User: The target is the N6-adenine methyltransferase-domain-containing protein from Agaricales, with this sequence: MRLARALHALCAPTTSIAFVCCPTAFVAFQHTRPLRNARLLELDGRFAVLAPRAYVPYDMEDPTVLPAYMSANVDIAVVDPPFLNERTNRNIVATLRQIMRPAGKLVVITSTSVSDVLERLYDAAPLGPLRRTKVDVLHGRLQNDFACWGSWDGADEFGVEKGDTAEDADN
The binder is a nanobody, and both chains are numbered sequentially as shown. It starts as: QVQLQESGGGLVQAGGSLRLSCAASGSLFSDYKMGWYRQAPGKQREFVAISDGTYRRSAGSVKGRFTISRDNAKNTVYLQMNSLEPEDTAVYYCNVSQGDEDYWGQGTQVTVSA

Predicted complex (target, then binder):
């Protein structure tokens, strides 16, 4: 749950955080401590029942089809693109350009195999330039090492744990 | 309650221009946003442009051709549409977004003939 604790350290009670195509990260985040303005952008409609207040139906193939209240409303976006290619990342960028506030922070979790795509597509604020963070993404496969990037100044220190994790977990 | 009054749609030939306008009234938050969305026949409504009064952004598909502007004193947003293409044919909806609430205009038809 190191990512979830690091994300909570960036949040205030009013922070708007969106999990794009990453339901596992969303579940871990809400388990640590639920945030009122957390959203999950996800195709799987079962989340309408599991997380009714947070779930936003979202199809990456229609990247700009979202509720209007999401537009320019997201302080922190977390994305784990479901496919490791340029087309998928172009669609994700289109979504992020719609939903992120100008001063928003982006966290990208993906394979290092697409690092060149990340540099090309996530090239300007608030989406980039991206920096590797200190968050380790454990993956059992050697060919597709996963990493975590952040879009803001100081993202290279994101994931360094200071003071114990007690504030990130419910008392 | 937020009420929206849209105008400016119509029929135009490809390469032409239109300007849409939308005035908002009612119980507006200090940080409300206004935007334009469109729905082509058989498609879902999609984002076109948004402004919060100081910041603006357009969808990539209309970047460079459509410009959103906002008159904060009149709570009015405009969409200047240039270099129109047949693919821009849709009903264009004005939106006010505040909190988790979305308010919509009735829509105005834009039709771009070849």
């Amino acid at each position: 749950m190191r990512l979830a604790r690091a994300l909570h350290a960036l949040c205030a009670p009013t922070t708007s955080i969106a999990f794009v195509c990453c339901p596992t990260a969303f579940v871990a985040f809400q388990h640590t401590r639920p945030l009122r303005n957390a959203r999950l952008l996800e195709l799987d409609g079962r989340f309408a029942v599991l997380a009714p207040r947070a779930y936003v139906p979202y199809d990456m193939e229609d990247p700009t089809v979202l509720p209007a209240y999401m537009s320019a409303n997201v302080d922190i976006a977390v994305v784990d693109p479901p496919f490791l290619n340029e087309r998928t990342n172009r669609n994700i960028v289109a979504t992020l350009r719609q939903i992120m506030r100008p001063a928003g922070k982006l966290v990208v979790i993906t394979s290092t195999s697409v690092s060149d795509v990340l540099e090309r597509l996530y090239d300007a604020a608030p989406l980039g330039p991206l920096r590797r963070t200190k968050v380790d993404v454990l993956h059992g496969r050697l060919q597709n090492d996963f990493a975590c990037w952040g879009s803001w100044d100081g993202a290279d220190e994101f994931g360094v744990e200071k003071g114990d994790t007690a504030e990130d977990a419910d008392n | 309650q937020v009420q929206l009054q849209e105008s400016g749609g119509g029929l135009v030939q490809a390469g032409g221009s239109l300007r849409l306008s939308c005035a908002a009234s009612g119980s507006l938050f200090s940080d409300y946003k206004m935007g334009w969305y469109r729905q082509a026949p058989g498609k879902q409504r999609e984002f076109v442009a948004i402004s919060d009064g100081t910041y603006r952004r357009s969808a990539g598909s209309v970047k460079g051709r459509f410009t959103i502007s906002r008159d904060n004193a009149k709570n009015t947003v405009y969409l200047q549409m240039n270099s129109l293409e047949p693919e821009d044919t849709a009903v264009y909806y004005c939106n006010v977004s505040q909190g988790d609430e979305d308010y919509w205009g009735q829509g105005t038809q834009v039709t771009v003939s070849a």

Reply: Every structure and every outcome discussed here is computed, with the effect of each sequence change inferred from a modelled interface, not measured in a laboratory.

User: Lys33 is in the binder's CDR1. Predict the consequence of Lys33Arg for target engagement.

Reply: Probably much weaker engagement, so the starting design remains the incumbent. Its Lys33 lies against the target's Ala72, with the target's Arg101, another positive charge, nearby. With Arg33 the model no longer places the binder confidently, so there are no new contacts to read. Arginine keeps the positive charge but is bulkier, which may suit this spot less well.

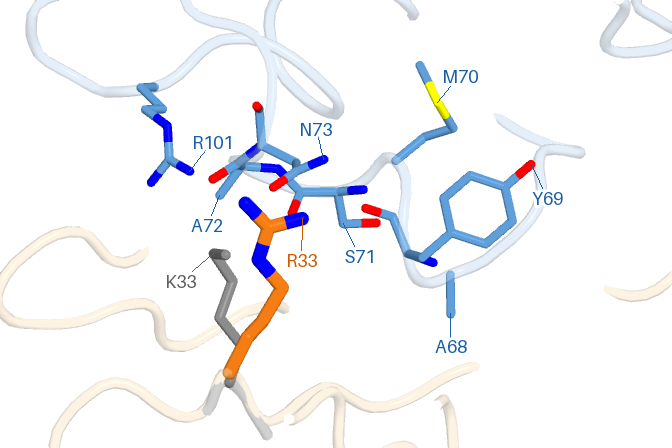
Close-up of Lys33Arg drawn on the incumbent's pose, with the old side chain gray, the new one orange, and target residues including Ala68, Tyr69, Ala72 and Arg101 blue. Dashes in these pictures mark polar contacts in a single prediction; only those that persist from model to model count as bonds in the text.

User: Arg57 is in CDR2. Would Arg57Asn make the binder better?

Reply: Probably not; it looks far worse, and the incumbent stays. Arg57 hydrogen-bonds to the backbone of the target's Arg97 and also rests against that residue. The mutant has no reliable predicted placement. Asparagine is polar but shorter, so it may fail to replace what the longer side chain provides in this design.

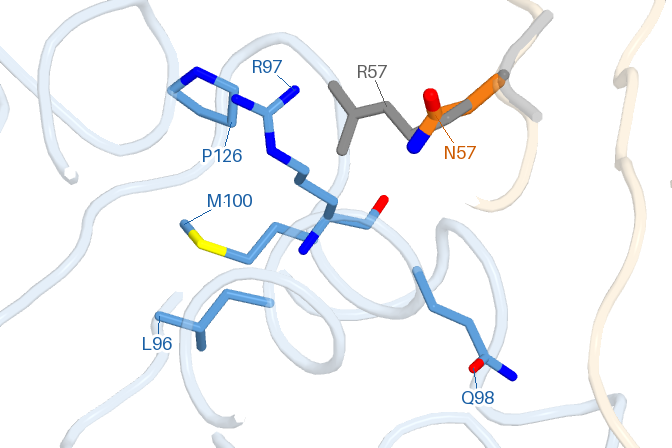
Close-up of Arg57Asn drawn on the incumbent's pose, with target residues including Arg97, Gln98 and Met100.

User: Asp102 is in CDR3. Should Asp102His go into the affinity-maturation round?

Reply: No; it seems to undermine predicted binding badly, and the incumbent is kept. Asp102 hydrogen-bonds to the backbone of the target's Ala68 and Tyr69 and sits against both. Once histidine takes its place, the model loses confidence in how the partners meet. Histidine is polar, but it lacks aspartate's negative charge and is larger, so it is probably a poor substitute.

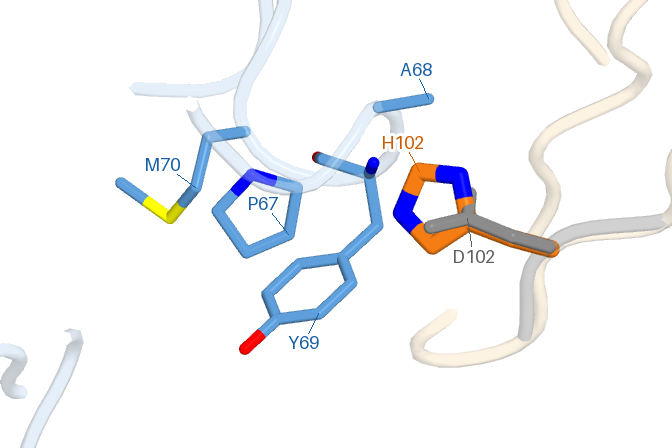
Close-up of Asp102His drawn on the incumbent's pose, with the target's Pro67, Ala68, Tyr69 and Met70.

User: Ser97 is also in CDR3. Predict the consequence of Ser97His for target engagement.

Reply: Probably much weaker engagement; the incumbent is unchanged. Ser97 only grazes the target's Ala68 and Tyr69, yet the His97 mutant has no dependable modelled pose. Histidine is much larger than serine, and there may be little room for it. The slight original contact does not by itself explain so large a drop.

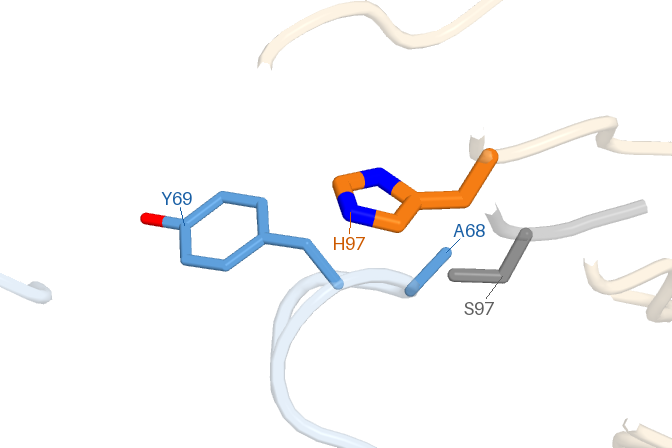
Close-up of Ser97His, with the target's Ala68 and Tyr69.

User: Asp52 is in CDR2. Would Asp52Ala make the binder better?

Reply: Probably, yes; predicted binding improves, and this mutant becomes the incumbent. Asp52 has no steady contact with the target, and Ala52 merely brushes the target's Ala72. The clearer change is at the binder's Lys33, which now hydrogen-bonds to the backbone of the target's Tyr69 and Ser71 and is no longer close to the like-charged Arg101. Those new bonds may account for the gain, though the contacts do not show how losing the acid brings them about.

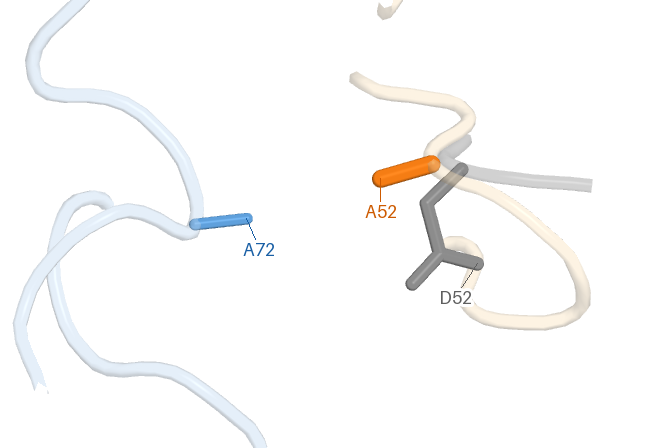
Close-up of Asp52Ala, with the target's Ala72.

User: On the incumbent with Ala52, Ile50 is another CDR2 position. Should Ile50Arg go into the affinity-maturation round?

Reply: No; it seems to undermine predicted binding severely, so the Ala52 design stays. Ile50 lies against the target's Ser71. With Arg50, no trustworthy arrangement is predicted. Replacing a compact, greasy side chain with a long, charged one probably suits this contact poorly.

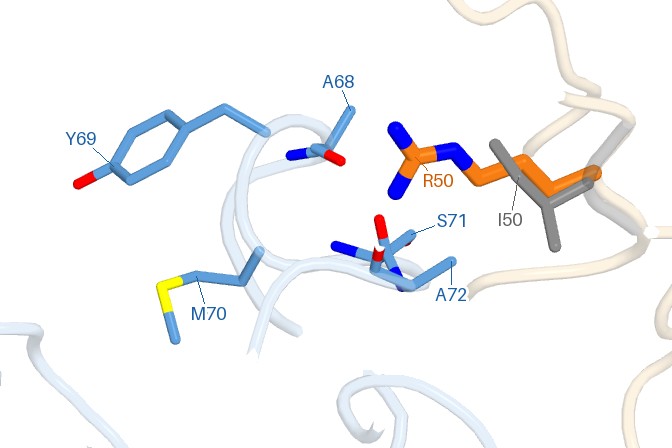
Close-up of Ile50Arg drawn on the incumbent's pose, with target residues including Ala68, Tyr69, Ser71 and Ala72.

User: Back to position 57 in CDR2. Predict the consequence of Arg57Trp for target engagement.

Reply: Probably much weaker engagement; the incumbent holds. In this design Arg57 still rests against the target's Arg97, but the two positive charges are now close together. Tryptophan removes that charge, yet the model gives the mutant no confident placement. Its bulk may be the problem; evidently, removing the like charge is not enough.

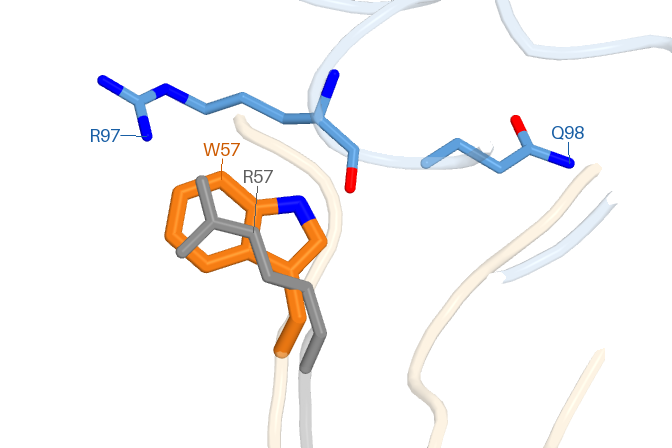
Close-up of Arg57Trp, with the target's Arg97 and Gln98.

User: At CDR3 position 97, would Ser97Asp make the binder better?

Reply: Probably not; it looks far worse, and the incumbent stays. Ser97 has only a slight contact with the target's Ala68 and Tyr69, and the Asp97 mutant loses its dependable pose. Aspartate adds both size and negative charge, either of which may be unwelcome here. The contacts do not say which.

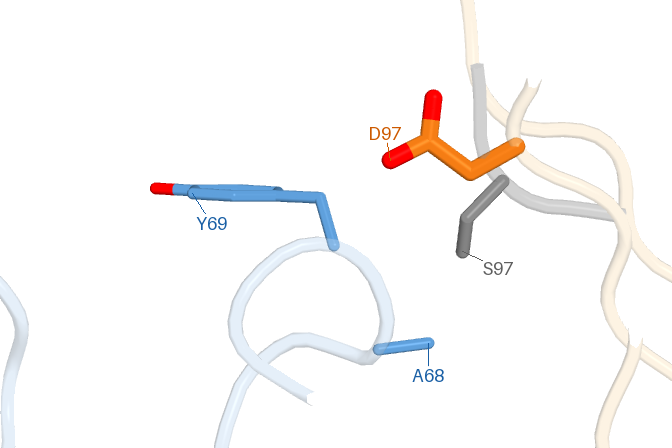
Close-up of Ser97Asp drawn on the incumbent's pose, with the target's Ala68 and Tyr69.

User: Should Asp102Leu, in CDR3, go into the affinity-maturation round?

Reply: No; it seems to undermine predicted binding heavily, and nothing is carried forward. Asp102 still hydrogen-bonds to the backbone of the target's Ala68 and Tyr69. Leucine's side chain cannot hydrogen-bond, which probably contributes to the loss of a confident interface. It could still offer greasy contact, but that does not appear to compensate.

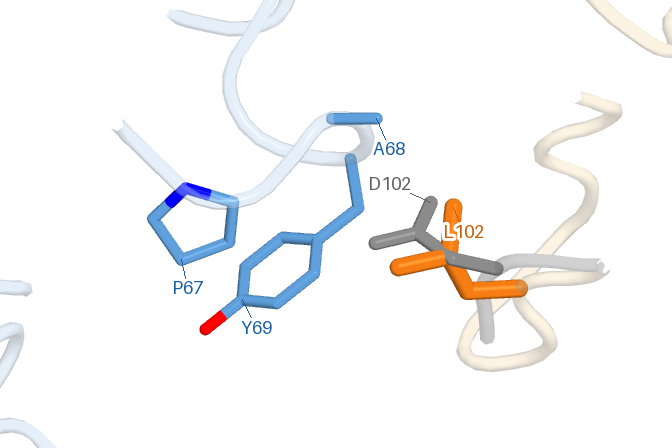
Close-up of Asp102Leu drawn on the incumbent's pose, with the target's Pro67, Ala68 and Tyr69.

User: Tyr55 is in CDR2. Predict the consequence of Tyr55Ile for target engagement.

Reply: Probably much weaker engagement; the incumbent is retained. Tyr55 lies against the target's Ala72 and Pro102, whereas Ile55 keeps only Pro102. This mutant does have readable contacts: the binder's Arg57 gains a hydrogen bond to the backbone of the target's Met100 and is no longer close to the like charge of Arg97. Those shifts do not rescue the prediction, perhaps because isoleucine lacks tyrosine's broad aromatic ring.

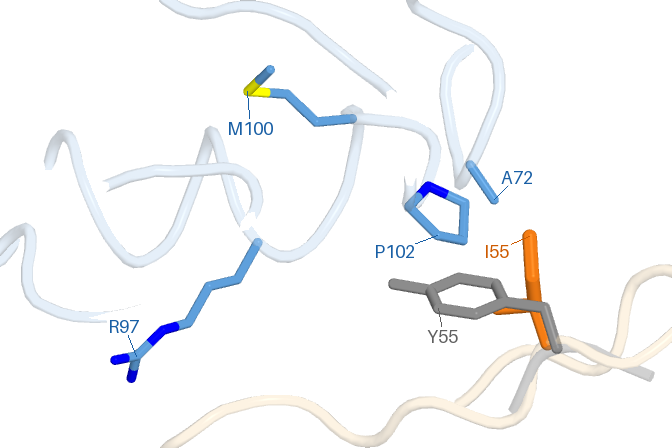
Close-up of Tyr55Ile, with the target's Ala72, Arg97, Met100 and Pro102.

User: Would Asp102Val, in CDR3, make the binder better?

Reply: Probably not; it looks far worse, and the incumbent stays. The hydrogen bonds from Asp102 to the backbone of the target's Ala68 and Tyr69 are again at stake, and the Val102 mutant has no reliable modelled pose. Valine is closer to aspartate in size than leucine is, but its side chain cannot hydrogen-bond either. That points to polarity as a likely part of what matters.

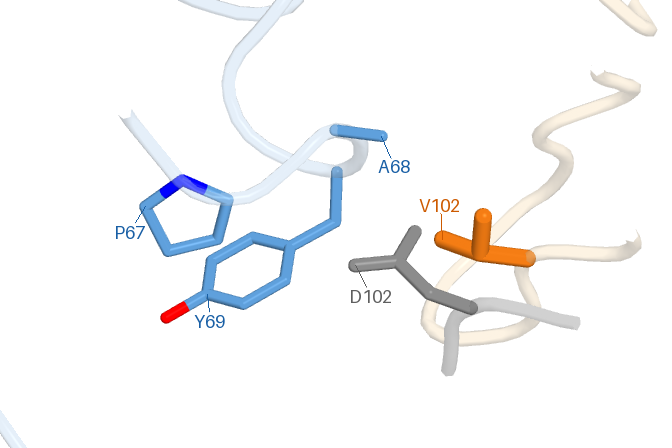
Close-up of Asp102Val, with the target's Pro67, Ala68 and Tyr69.

User: Should Tyr55Trp, in CDR2, go into the affinity-maturation round?

Reply: Optional; predicted binding seems about the same, so the incumbent is kept. Trp55 touches the same target residues as Tyr55, Ala72 and Pro102. Both side chains are large and aromatic, which may be why one can stand in for the other. Tyrosine's hydroxyl does not seem essential.

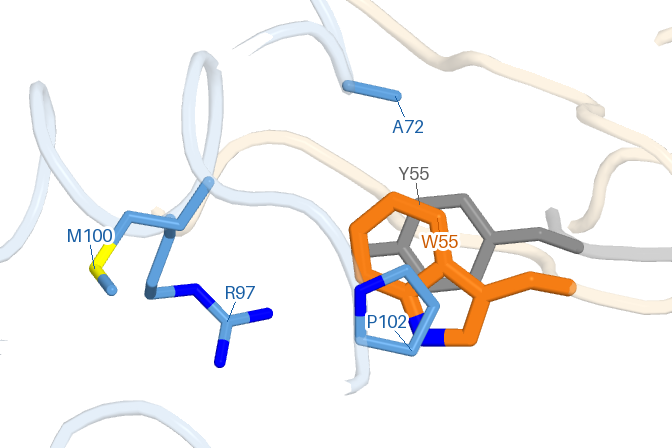
Close-up of Tyr55Trp, with the target's Ala72, Arg97, Met100 and Pro102.

User: Lys33 is in CDR1. Predict the consequence of Lys33Trp for target engagement.

Reply: Probably much weaker engagement; the incumbent stands. Lys33 now hydrogen-bonds to the backbone of the target's Tyr69 and Ser71. With Trp33, the model no longer settles on a confident pose. Tryptophan is bulky and lacks lysine's positive charge, so it is probably a poor replacement for a slender, strongly polar side chain.

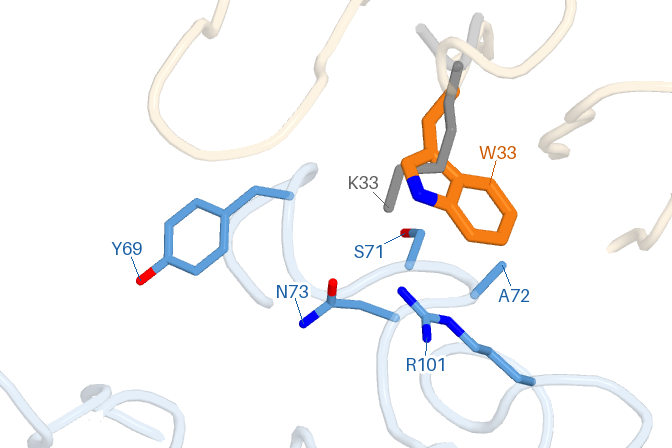
Close-up of Lys33Trp drawn on the incumbent's pose, with target residues including Tyr69, Ser71, Ala72 and Arg101.

User: Take Arg57Asn again, this time on the incumbent with Ala52. Would it make the binder better?

Reply: Probably, yes; predicted binding improves, and the incumbent now carries Asp52Ala + Arg57Asn. Arg57 was resting against the target's Arg97 with like charges close together. Asn57 instead hydrogen-bonds to that residue's backbone. Swapping a charge conflict for a neutral polar contact may explain the gain. The same replacement looked far worse while Asp52 was present, so its effect depends on the background, though the contacts do not reveal why.

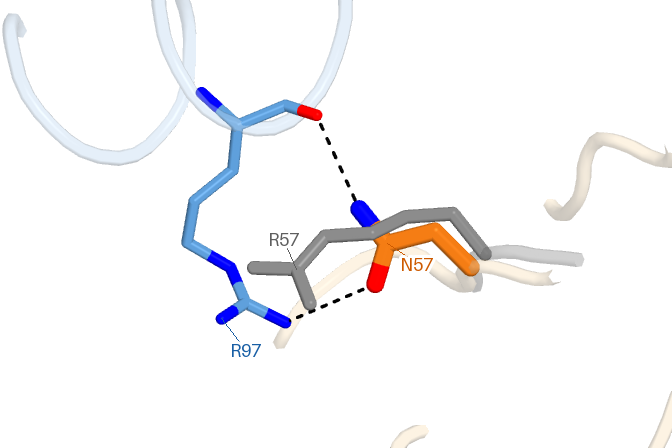
Close-up of Arg57Asn, with the target's Arg97.

User: Should Ser97Asn, in CDR3, go into the affinity-maturation round?

Reply: No; it seems to undermine predicted binding greatly, and the incumbent is unchanged. Ser97 still has only its light touch on the target's Ala68 and Tyr69, and Asn97 leaves the model without a confident pose. Asparagine is polar and uncharged, so added charge cannot be the whole story at this position. Extra size is a plausible factor.

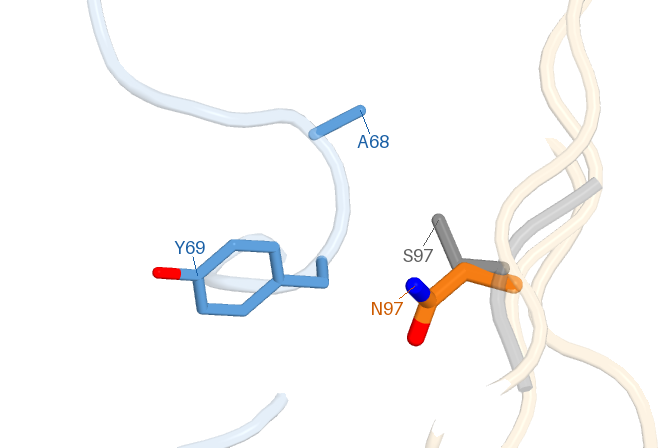
Close-up of Ser97Asn drawn on the incumbent's pose, with the target's Ala68 and Tyr69.

User: Predict the consequence of Tyr55Met, in CDR2, for target engagement.

Reply: Probably much weaker engagement; the incumbent stays. Tyr55 rests against the target's Ala72 and Pro102, and no dependable placement is predicted with Met55. Methionine is sizeable and greasy but not aromatic, so greasiness alone is probably not enough here.

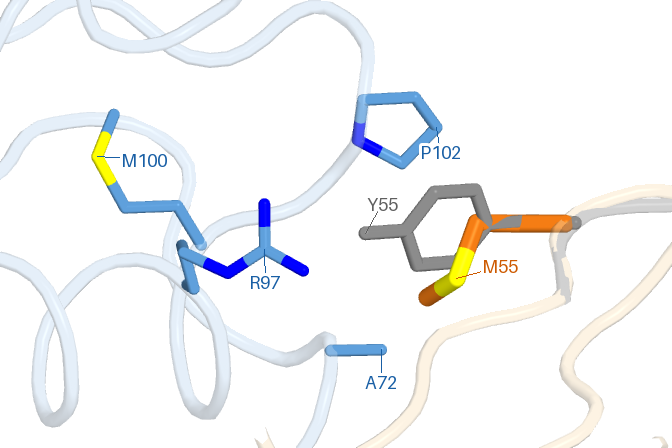
Close-up of Tyr55Met drawn on the incumbent's pose, with the target's Ala72, Arg97, Met100 and Pro102.

User: Would Ser97Phe, in CDR3, make the binder better?

Reply: Probably not; it looks far worse, and the replacement is not carried forward. Ser97 grazes the target's Ala68 and Tyr69, while the Phe97 mutant has no confident modelled interface. Phenylalanine is far larger and greasy, and the spot may not accommodate it.

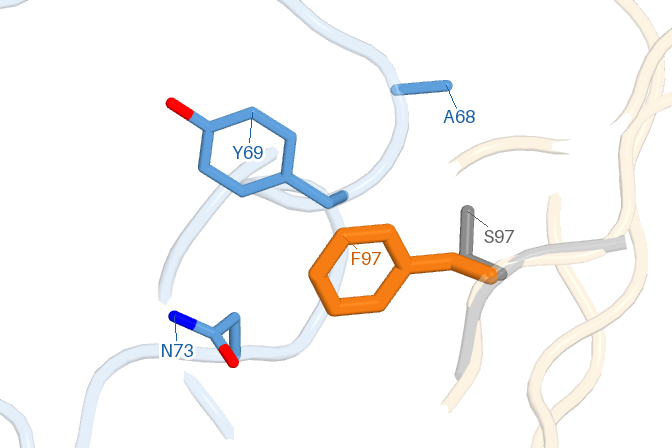
Close-up of Ser97Phe drawn on the incumbent's pose, with the target's Ala68, Tyr69 and Asn73.

User: Which design is the overall best?

Reply: The best is the incumbent carrying Asp52Ala + Arg57Asn, predicted to be far better than the start, with a confident modelled interface: QVQLQESGGGLVQAGGSLRLSCAASGSLFSDYKMGWYRQAPGKQREFVAISAGTYRNSAGSVKGRFTISRDNAKNTVYLQMNSLEPEDTAVYYCNVSQGDEDYWGQGTQVTVSA

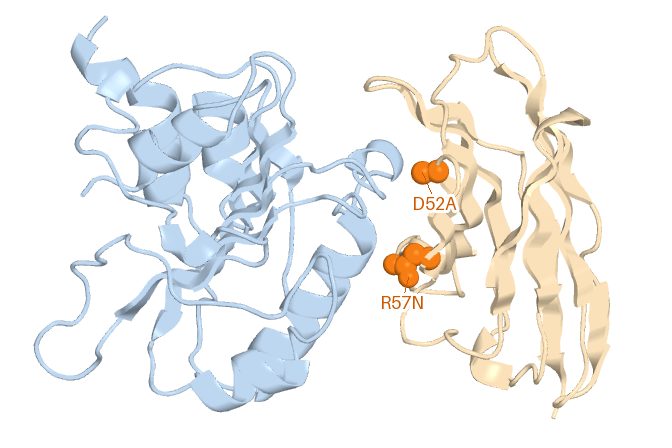
The whole final complex, with the target pale blue, the binder pale orange, and the side chains that differ from the start shown as orange spheres.

User: What does this target want from a binder?

Reply: The predictions favor polar side chains that reach exposed backbone, alongside a few well-fitted packing contacts. At position 33, keep lysine, which hydrogen-bonds to the backbone of the target's Tyr69 and Ser71; neither arginine nor tryptophan replaces it. At 102, keep aspartate for the backbone of Ala68 and Tyr69; histidine, leucine and valine all look far worse.

Position 55 favors a large aromatic side chain against Ala72 and Pro102: tyrosine and tryptophan look equivalent, while isoleucine and methionine do not suffice. Position 50 favors isoleucine over arginine beside Ser71. At 97, keep serine; histidine, aspartate, asparagine and phenylalanine all fail in the model, perhaps because each is larger.

Alanine is favored over aspartate at 52. With Ala52 in place, asparagine at 57 is favored over arginine near the target's Arg97, while tryptophan is best avoided. Asparagine at 57 should not be assumed to help when Asp52 remains.

The final model also has the binder's Asp100 in a salt bridge with the target's Arg39, and Tyr37, Phe47 and Trp104 contributing framework contacts. No replacements were tried at those four positions, so keeping them is a cautious choice, not a tested lesson.